# Changes to a minibinder against the transcriptional regulator MraZ

The target is the transcriptional regulator MraZ from Bacteroidota.

Target sequence: MFNSQYECKLDPKGRLVLPSKIKSAIPEANGTTLMLRMAEDKCLALYPMVEFKKLENQIKALSINNPEQRKLQRAFFITSVDVELDNSGRLLIPKLYQTYAGLEKEVVVVGMGSRIEIWNPENYLNNIIDPADMSSLMEKYLS

Starting minibinder: MSELERIREEIEKYIEVLIELAKGLDKELYELIMEIVEPAREIMKESDDIEDLMFVLRYLEQIIKTLEDSFEYEMEEKKKKKKHQ

In silico complex, binder last:
Amino acid sequence: MFNSQYECKLDPKGRLVLPSKIKSAIPEANGTTLMLRMAEDKCLALYPMVEFKKLENQIKALSINNPEQRKLQRAFFITSVDVELDNSGRLLIPKLYQTYAGLEKEVVVVGMGSRIEIWNPENYLNNIIDPADMSSLMEKYLS
Amino acid sequence: MSELERIREEIEKYIEVLIELAKGLDKELYELIMEIVEPAREIMKESDDIEDLMFVLRYLEQIIKTLEDSFEYEMEEKKKKKKHQ
Repeated sequence: MFNSQYECKLDPKGRLVLPSKIKSAIPEANGTTLMLRMAEDKCLALYPMVEFKKLENQIKALSINNPEQRKLQRAFFITSVDVELDNSGRLLIPKLYQTYAGLEKEVVVVGMGSRIEIWNPENYLNNIIDPADMSSLMEKYLS
Repeated sequence: MSELERIREEIEKYIEVLIELAKGLDKELYELIMEIVEPAREIMKESDDIEDLMFVLRYLEQIIKTLEDSFEYEMEEKKKKKKHQ
């Protein structure tokens, strides 16, 4: 569903204009609400509501009888907040989330299948795999 | 004191409560809480935008309630185990 990477900018208030291909890949039935989460590697994850609900259901299923997994459920929900697309296709990233992810004027928006990721550019470069290492890792995990 | 200063003091108070509650739980949750506390402190110190500060305050309040409920749950589980032994 979501793919490619885009160099984008935040305005002074912390608004991000979603790339048009990213915005057009959001299901029309979704409406204007998206879910923003503090994600691994100090990035932000942004989900259409239907995709967030799938993830939420997986999280709920993990911990019904396990105290540690119940704490994971709480952590998942405390790091998630809803955000709204405005009429111009912009969303306001709360300052707390910008600060968590080290977002400044320049950001990288990455399509990752069922979710969008928003990254500090330098941090993004530090978290991508060198193509030369890709074959061995694919053999390790996909065999 | 100004409204901004009152909000900053409340944020500081909630951060202190949050850290103490997190110490009573497991290591992984403590580390997650500290990843939230760091940017919250930065905003508290550097922002003069009341909407940014109020977001942080409400966010911390929500986390504190969540953790307080978790602590009560763990204490009730220990009591139930003792009664059923």

Every structure and every binding outcome below is a computer prediction, not a measurement.

1. The first variant makes two changes in the binder's third helix, V56F and I63M. In the starting design, which is the first current lead, Val56 packs against the target's Leu96 and Ile63 against its Ile78. The variant's predicted binding to the target underperforms the current lead, so neither change is kept. Phe56 and Met63 still reach the same two residues, but Pro39 on helix 2 loses its contacts with Leu96 and Thr99. Perhaps the bulkier Phe56 disturbs its surroundings, though the pair cannot be separated.

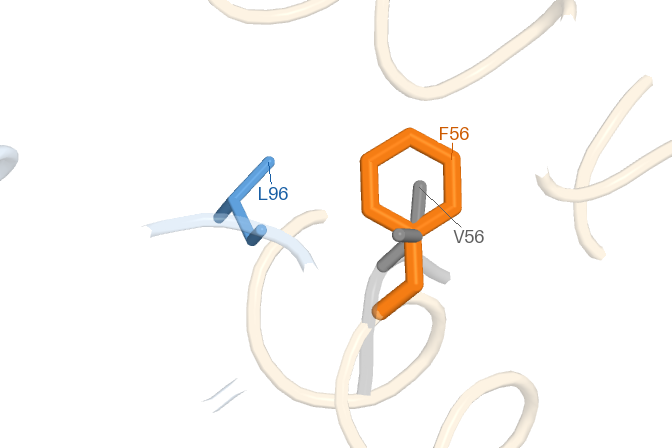
The V56F change in the binder, with the old side chain in gray, the new one in orange and the target's Leu96 in blue. Only one of the repeated predictions is pictured each time, with dashes for its possible hydrogen bonds; only those that persist from model to model count as bonds in the text.

2. L32F and E35K both fall on helix 2. Leu32 packs against the target's Ala75, Ile78 and Thr79, while Glu35 only grazes Lys42 and Tyr100. As long as L32F and E35K are included, the binder is expected to underperform the current lead, and the starting design stays in place. Phe32 keeps all of Leu32's contacts. Lys35 no longer touches Lys42, and a second positive charge near that lysine is a plausible cost, although Phe32 may contribute.

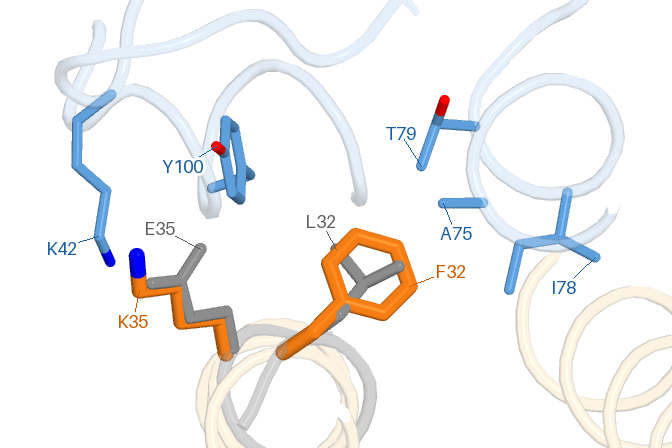
L32F and E35K in the binder, near the target's Lys42, Ala75, Ile78, Thr79 and Tyr100.

3. S70A and E74S sit near the end of helix 3. Ser70 hydrogen-bonds to the target's Arg74 and packs against it; Glu74 has no lasting contact. With S70A and E74S in place, the binder is predicted to bind the target as before, and the lead is unchanged. Ala70 still packs against Arg74 but cannot make a side-chain hydrogen bond. A new salt bridge from the binder's Glu28 to the target's Lys71 may help offset that loss.

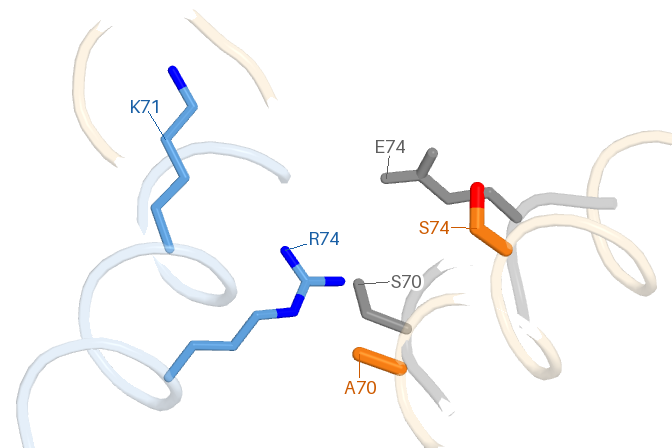
S70A and E74S in the binder, near the target's Lys71 and Arg74.

4. D52Y replaces an acidic residue on helix 3 that packs against the target's Lys95. Predicted affinity for the D52Y variant goes down sharply, and Asp52 is retained. The model finds no reliable placement for this variant, so its contacts cannot be read. One likely factor is the loss of a negative charge beside a lysine.

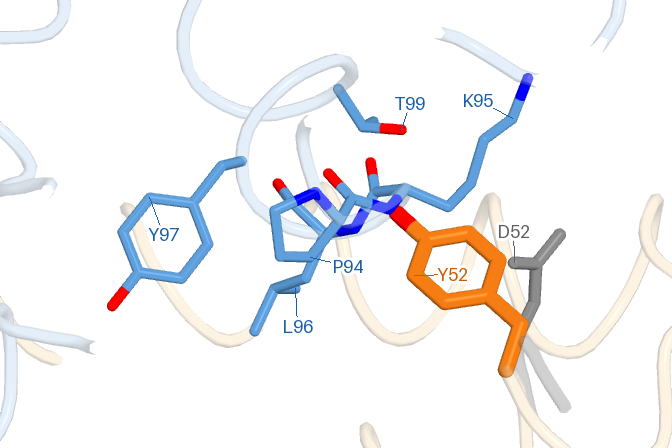
D52Y, with the variant laid onto the earlier design's pose, near the target's Pro94, Lys95, Leu96, Tyr97 and Thr99.

5. A40L on helix 2 is combined with Y59E on helix 3. Ala40 lightly touches the target's Leu96. Tyr59 packs against Leu96 and Tyr97, and its side chain hydrogen-bonds to the backbone of Ile78. Introduce A40L and Y59E together and what you get is a steep predicted decline in binding; both are dropped. No trustworthy interface emerges. Leucine may be too large for the place alanine occupies, but this pair alone cannot show which change does the harm.

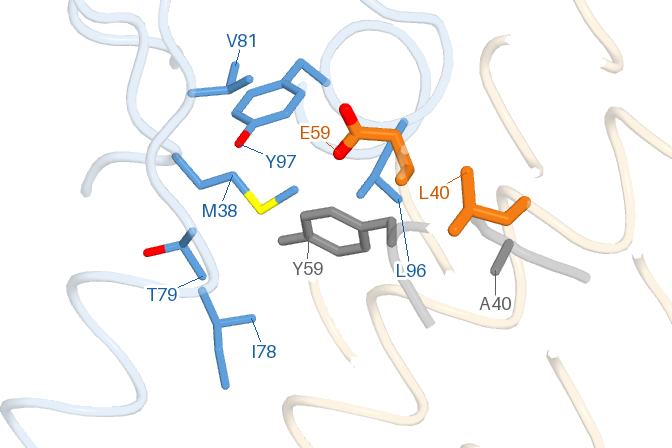
A40L and Y59E in the binder, near the target's Met38, Ile78, Thr79, Val81, Leu96 and Tyr97.

6. Y59E is now made alone, replacing the same tyrosine and its contacts with Ile78, Leu96 and Tyr97. The Y59E variant's predicted binding parallels that of the current lead, which remains the starting design. Glu59 keeps only the contact with Leu96. Elsewhere, the binder's Asp49 and Glu74 form salt bridges with the target's Lys13 and Arg70, which may compensate. Since Y59E alone is tolerated, the steep decline of the previous pair points to A40L or to the combination.

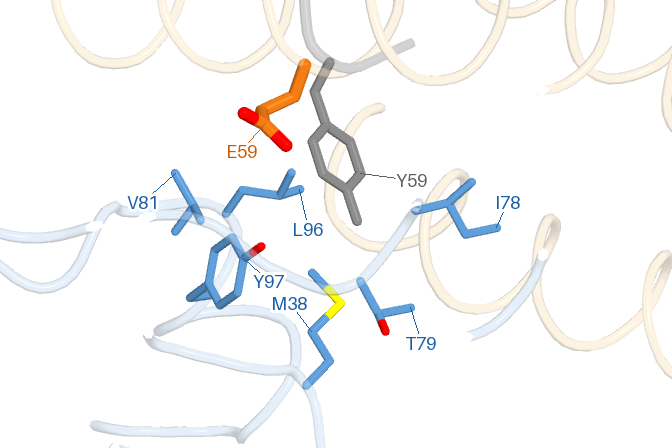
Y59E in the binder, near the target's Met38, Ile78, Thr79, Val81, Leu96 and Tyr97.

7. A40K and Y73K add two lysines. Ala40 lightly touches the target's Leu96, and Tyr73, late in helix 3, packs against Arg70. As long as A40K and Y73K are included, the binder is expected to fall far short of the current lead, so both are rejected. The model again gives no dependable arrangement. A long, charged side chain suits neither the neighborhood of Leu96 nor that of Arg70 in any obvious way, but the two effects are not separated here.

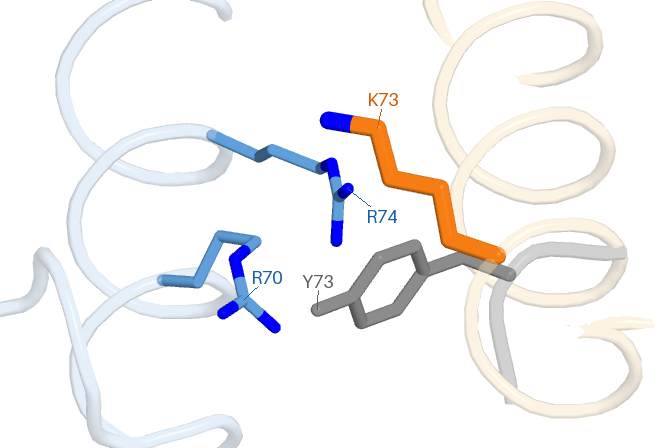
Y73K, with the variant laid onto the earlier design's pose, near the target's Arg70 and Arg74.

8. F55W exchanges one aromatic residue for a larger one on helix 3. Phe55 packs against the target's Val81, Pro94, Leu96 and Tyr97. With F55W, the binder is predicted to bind the target less readily, and Phe55 stays. Trp55 reaches the same four residues, but helix 2 loses contacts: Pro39 with Tyr100, and both Glu42 and Ile43 with Thr99. The extra bulk may shift the binder slightly.

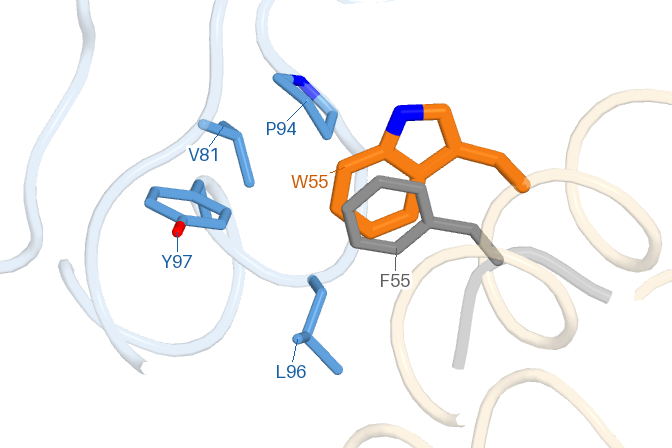
F55W in the binder, near the target's Val81, Pro94, Leu96 and Tyr97.

9. I63Y returns to helix 3, where Ile63 packs against the target's Ile78. Predicted affinity for the I63Y variant goes up, and it becomes the current lead, with Tyr63 carried forward. Tyr63 packs against the same Ile78, while Leu32 loses its contact with Thr79. The listed contacts therefore do not explain the gain.

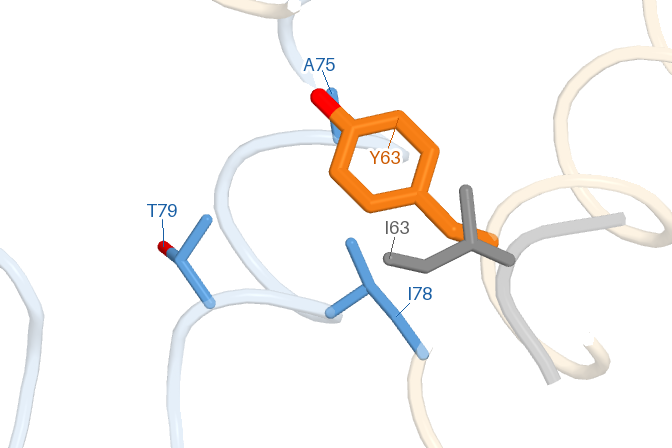
I63Y in the binder, near the target's Ala75, Ile78 and Thr79.

10. P39A on helix 2 and Y73K on helix 3 are added to the new lead. Pro39 packs against the target's Leu96, Thr99 and Tyr100; Tyr73 packs against Arg70. Introduce P39A and Y73K and what you get is no predicted shift in binding, so the lead stands. Ala39 keeps only Thr99, and Lys73 just brushes Ile64. New contacts from the binder's Leu25 and Leu29 to Arg74 and Ala75 may make up the difference. Y73K is tolerated in this setting, which directs suspicion for the earlier lysine pair toward A40K.

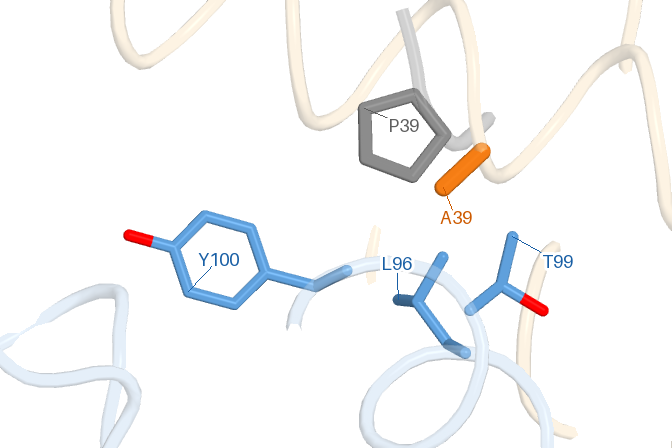
P39A in the binder, near the target's Leu96, Thr99 and Tyr100.

11. F71E places an acid on helix 3 where Phe71 has no lasting contact with the target. The F71E variant's predicted binding parallels that of the current lead, which is kept. Glu71 makes no lasting contact either, although the binder's Leu29 now packs against Lys71. A position so detached from the target would be expected to tolerate a change in polarity.

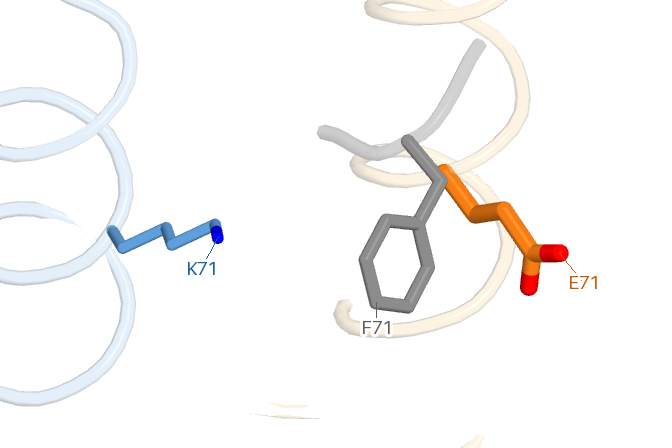
F71E in the binder, near the target's Lys71.

12. F55V and F71Y both alter helix 3. In the current lead, Phe55 packs against the target's Pro94, Leu96 and Tyr97, while Phe71 has no lasting contact. As long as F55V and F71Y are included, the binder is expected to underperform the current lead by a wide margin; neither is adopted. No credible pose remains to inspect. Valine is smaller and lacks an aromatic ring, so F55V is the likelier cause, though it is not isolated.

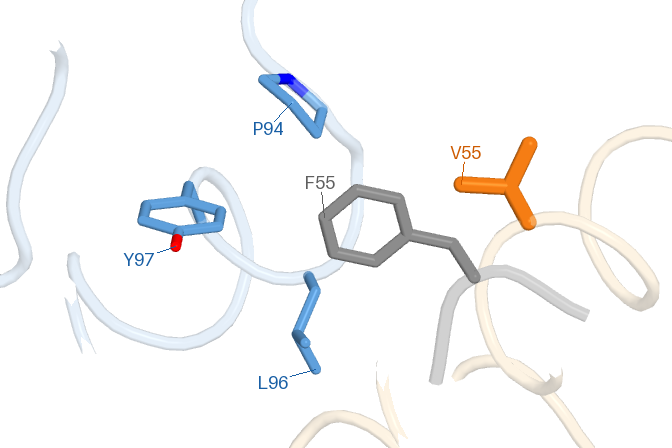
F55V in the binder, near the target's Pro94, Leu96 and Tyr97.

13. E35D shortens an acid on helix 2, and Y63A trims the recently added tyrosine on helix 3. Glu35 grazes the target's Lys42 and Tyr100; Tyr63 packs against Ile78. With E35D and Y63A, the binder is predicted to bind the target more readily, and both changes enter the current lead. Asp35 now packs against Lys42 and forms a salt bridge with it, while Ala63 hardly meets Ile78. The new charge pairing is a reasonable source of the gain, but Y63A could also contribute.

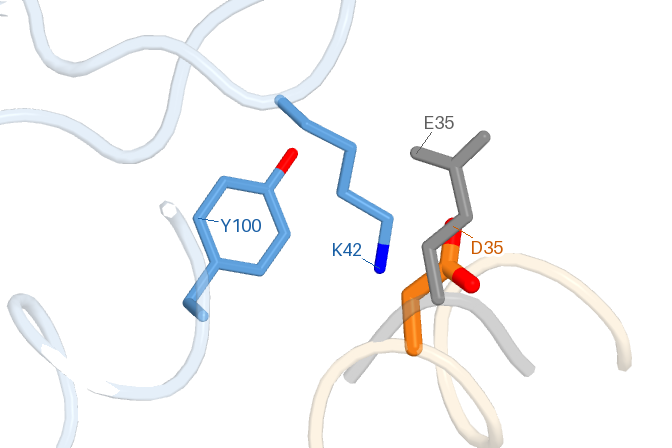
E35D in the binder, near the target's Lys42 and Tyr100.

14. K81L lies near the binder's C-terminal end, where Lys81 has no lasting contact with the target. Predicted affinity for the K81L variant stays the same, and Lys81 remains. Leu81 only skims Asn65. With so little contact before or after, a small effect is unsurprising.

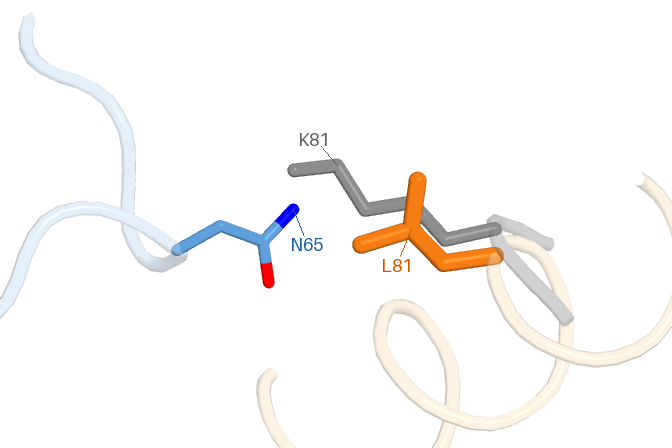
K81L in the binder, near the target's Asn65.

15. Q62R and T66Y are one turn apart on helix 3. Gln62 has no lasting contact, and Thr66 packs against the target's Ile78. Introduce Q62R and T66Y and what you get is a predicted improvement in binding; both join the current lead. Tyr66 packs against Arg74, Phe77 and Ile78, whereas Arg62 makes only a faint contact with Val81. The larger aromatic side chain probably contributes most, though the changes were not tested separately.

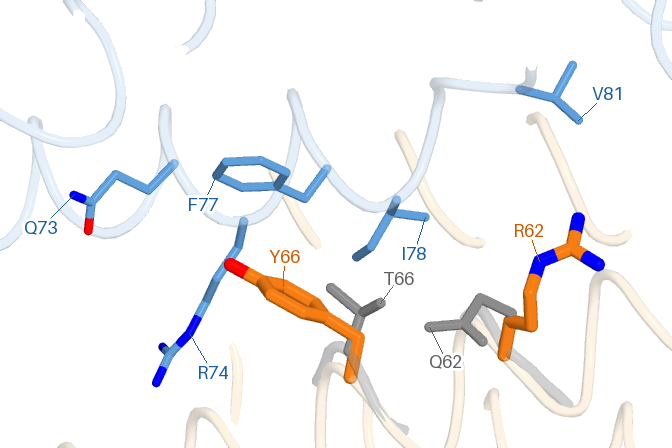
Q62R and T66Y in the binder, near the target's Gln73, Arg74, Phe77, Ile78 and Val81.

16. P39A reappears, now with L67N on helix 3. Pro39 packs against the target's Leu96, Thr99 and Tyr100, and Leu67 against Arg74 and Ile78. The P39A, L67N variant's predicted binding underperforms the current lead, so both are left out. Ala39 keeps only Thr99, and Asn67 barely meets its former partners. The salt bridge from Glu28 to Lys71 also disappears. Because P39A was tolerated in an earlier pair, the polar asparagine is the stronger suspect, but the background has changed.

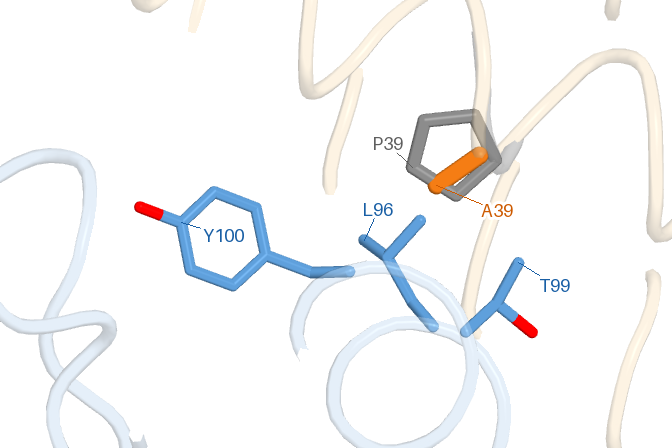
P39A in the binder, near the target's Leu96, Thr99 and Tyr100.

17. F55I and E74Q again involve helix 3. Phe55 packs against the target's Val81, Pro94, Leu96 and Tyr97; in the current lead, Glu74 packs against Arg70 and forms salt bridges with Arg70 and Arg74. As long as F55I and E74Q are included, the binder is expected to trail the current lead heavily, and both are refused. The interface cannot be modelled with confidence. Isoleucine removes the aromatic ring and glutamine removes the charge, so either could matter.

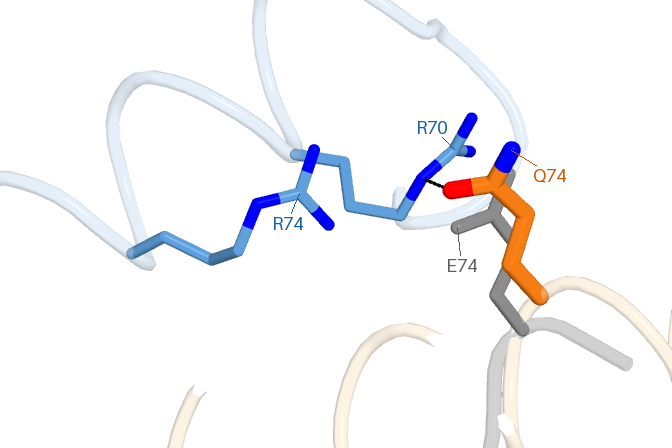
E74Q in the binder, near the target's Arg70 and Arg74.

18. Y59I tests helix 3 once more. Tyr59 packs against the target's Ile78, Leu96 and Tyr97, and its side chain hydrogen-bonds to the backbone of Ile78. With Y59I, the binder is predicted to bind the target as before, and Tyr59 is kept. Ile59 retains only Leu96. New contacts from Asp35 to Tyr100 and from Ile36 to Ile78 may balance the losses.

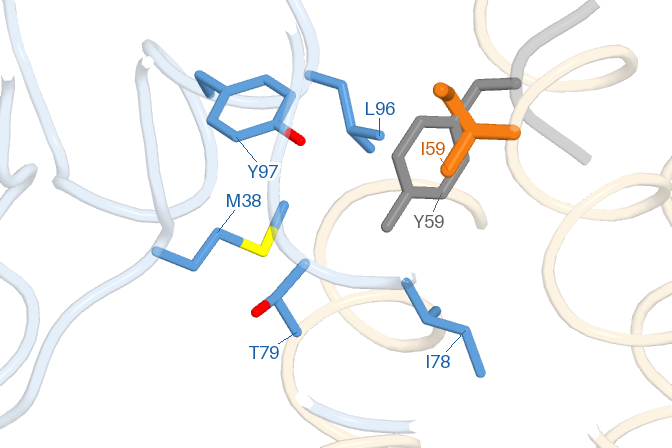
Y59I in the binder, near the target's Met38, Ile78, Thr79, Leu96 and Tyr97.

The overall best is the lead set by the Q62R, T66Y variant. It carries E35D, Q62R, I63A and T66Y relative to the starting design, and its predicted binding is far better.

Final sequence: MSELERIREEIEKYIEVLIELAKGLDKELYELIMDIVEPAREIMKESDDIEDLMFVLRYLERAIKYLEDSFEYEMEEKKKKKKHQ

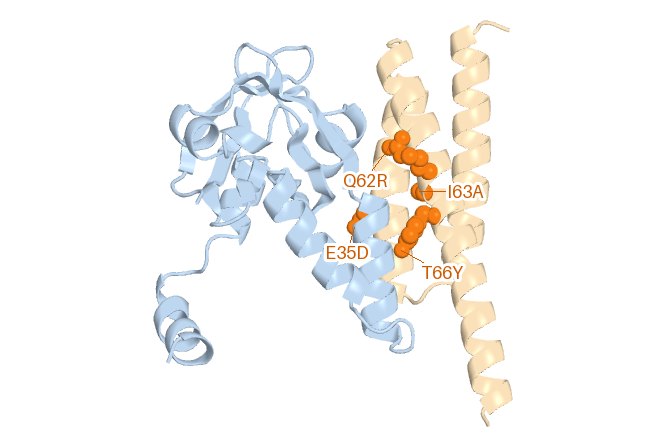
The whole final complex, with the target in pale blue, the binder in pale orange and the side chains that differ from the start as orange spheres.

## What this target favors in a binder

The predictions favor a binder whose second and third helices cover the target's Ile78 and Leu96 and set acids against its surrounding lysines and arginines.

Position 55 calls most clearly for phenylalanine. Tryptophan alone is predicted to weaken binding, and valine and isoleucine each appear in pairs that fare far worse. Position 66 favors a large aromatic such as tyrosine, which spans Arg74, Phe77 and Ile78, although its gain came together with Q62R. Leucine at 67 is best kept, since polar asparagine there belongs to a weaker pair.

Acids suit the positions facing basic residues. Aspartate at 35 pairs with Lys42, while lysine there belongs to a losing pair. Aspartate at 52, beside Lys95, should not become tyrosine. Glutamate at 74 can pair with Arg70 and Arg74, but its value is less certain: serine was tolerated in the starting design, and glutamine was tried only alongside F55I. Asp26 and Glu28 can pair with Lys71, though neither was changed.

Position 40 is best left as small alanine, because both pairs that enlarge it fail badly. Position 59 is forgiving: glutamate and isoleucine each match tyrosine. Position 63 follows no simple size rule, since tyrosine improves on isoleucine, yet alanine arrives with a further gain beside E35D. Changes at 71 and 81, which had little contact when tested alone, offer little predicted benefit.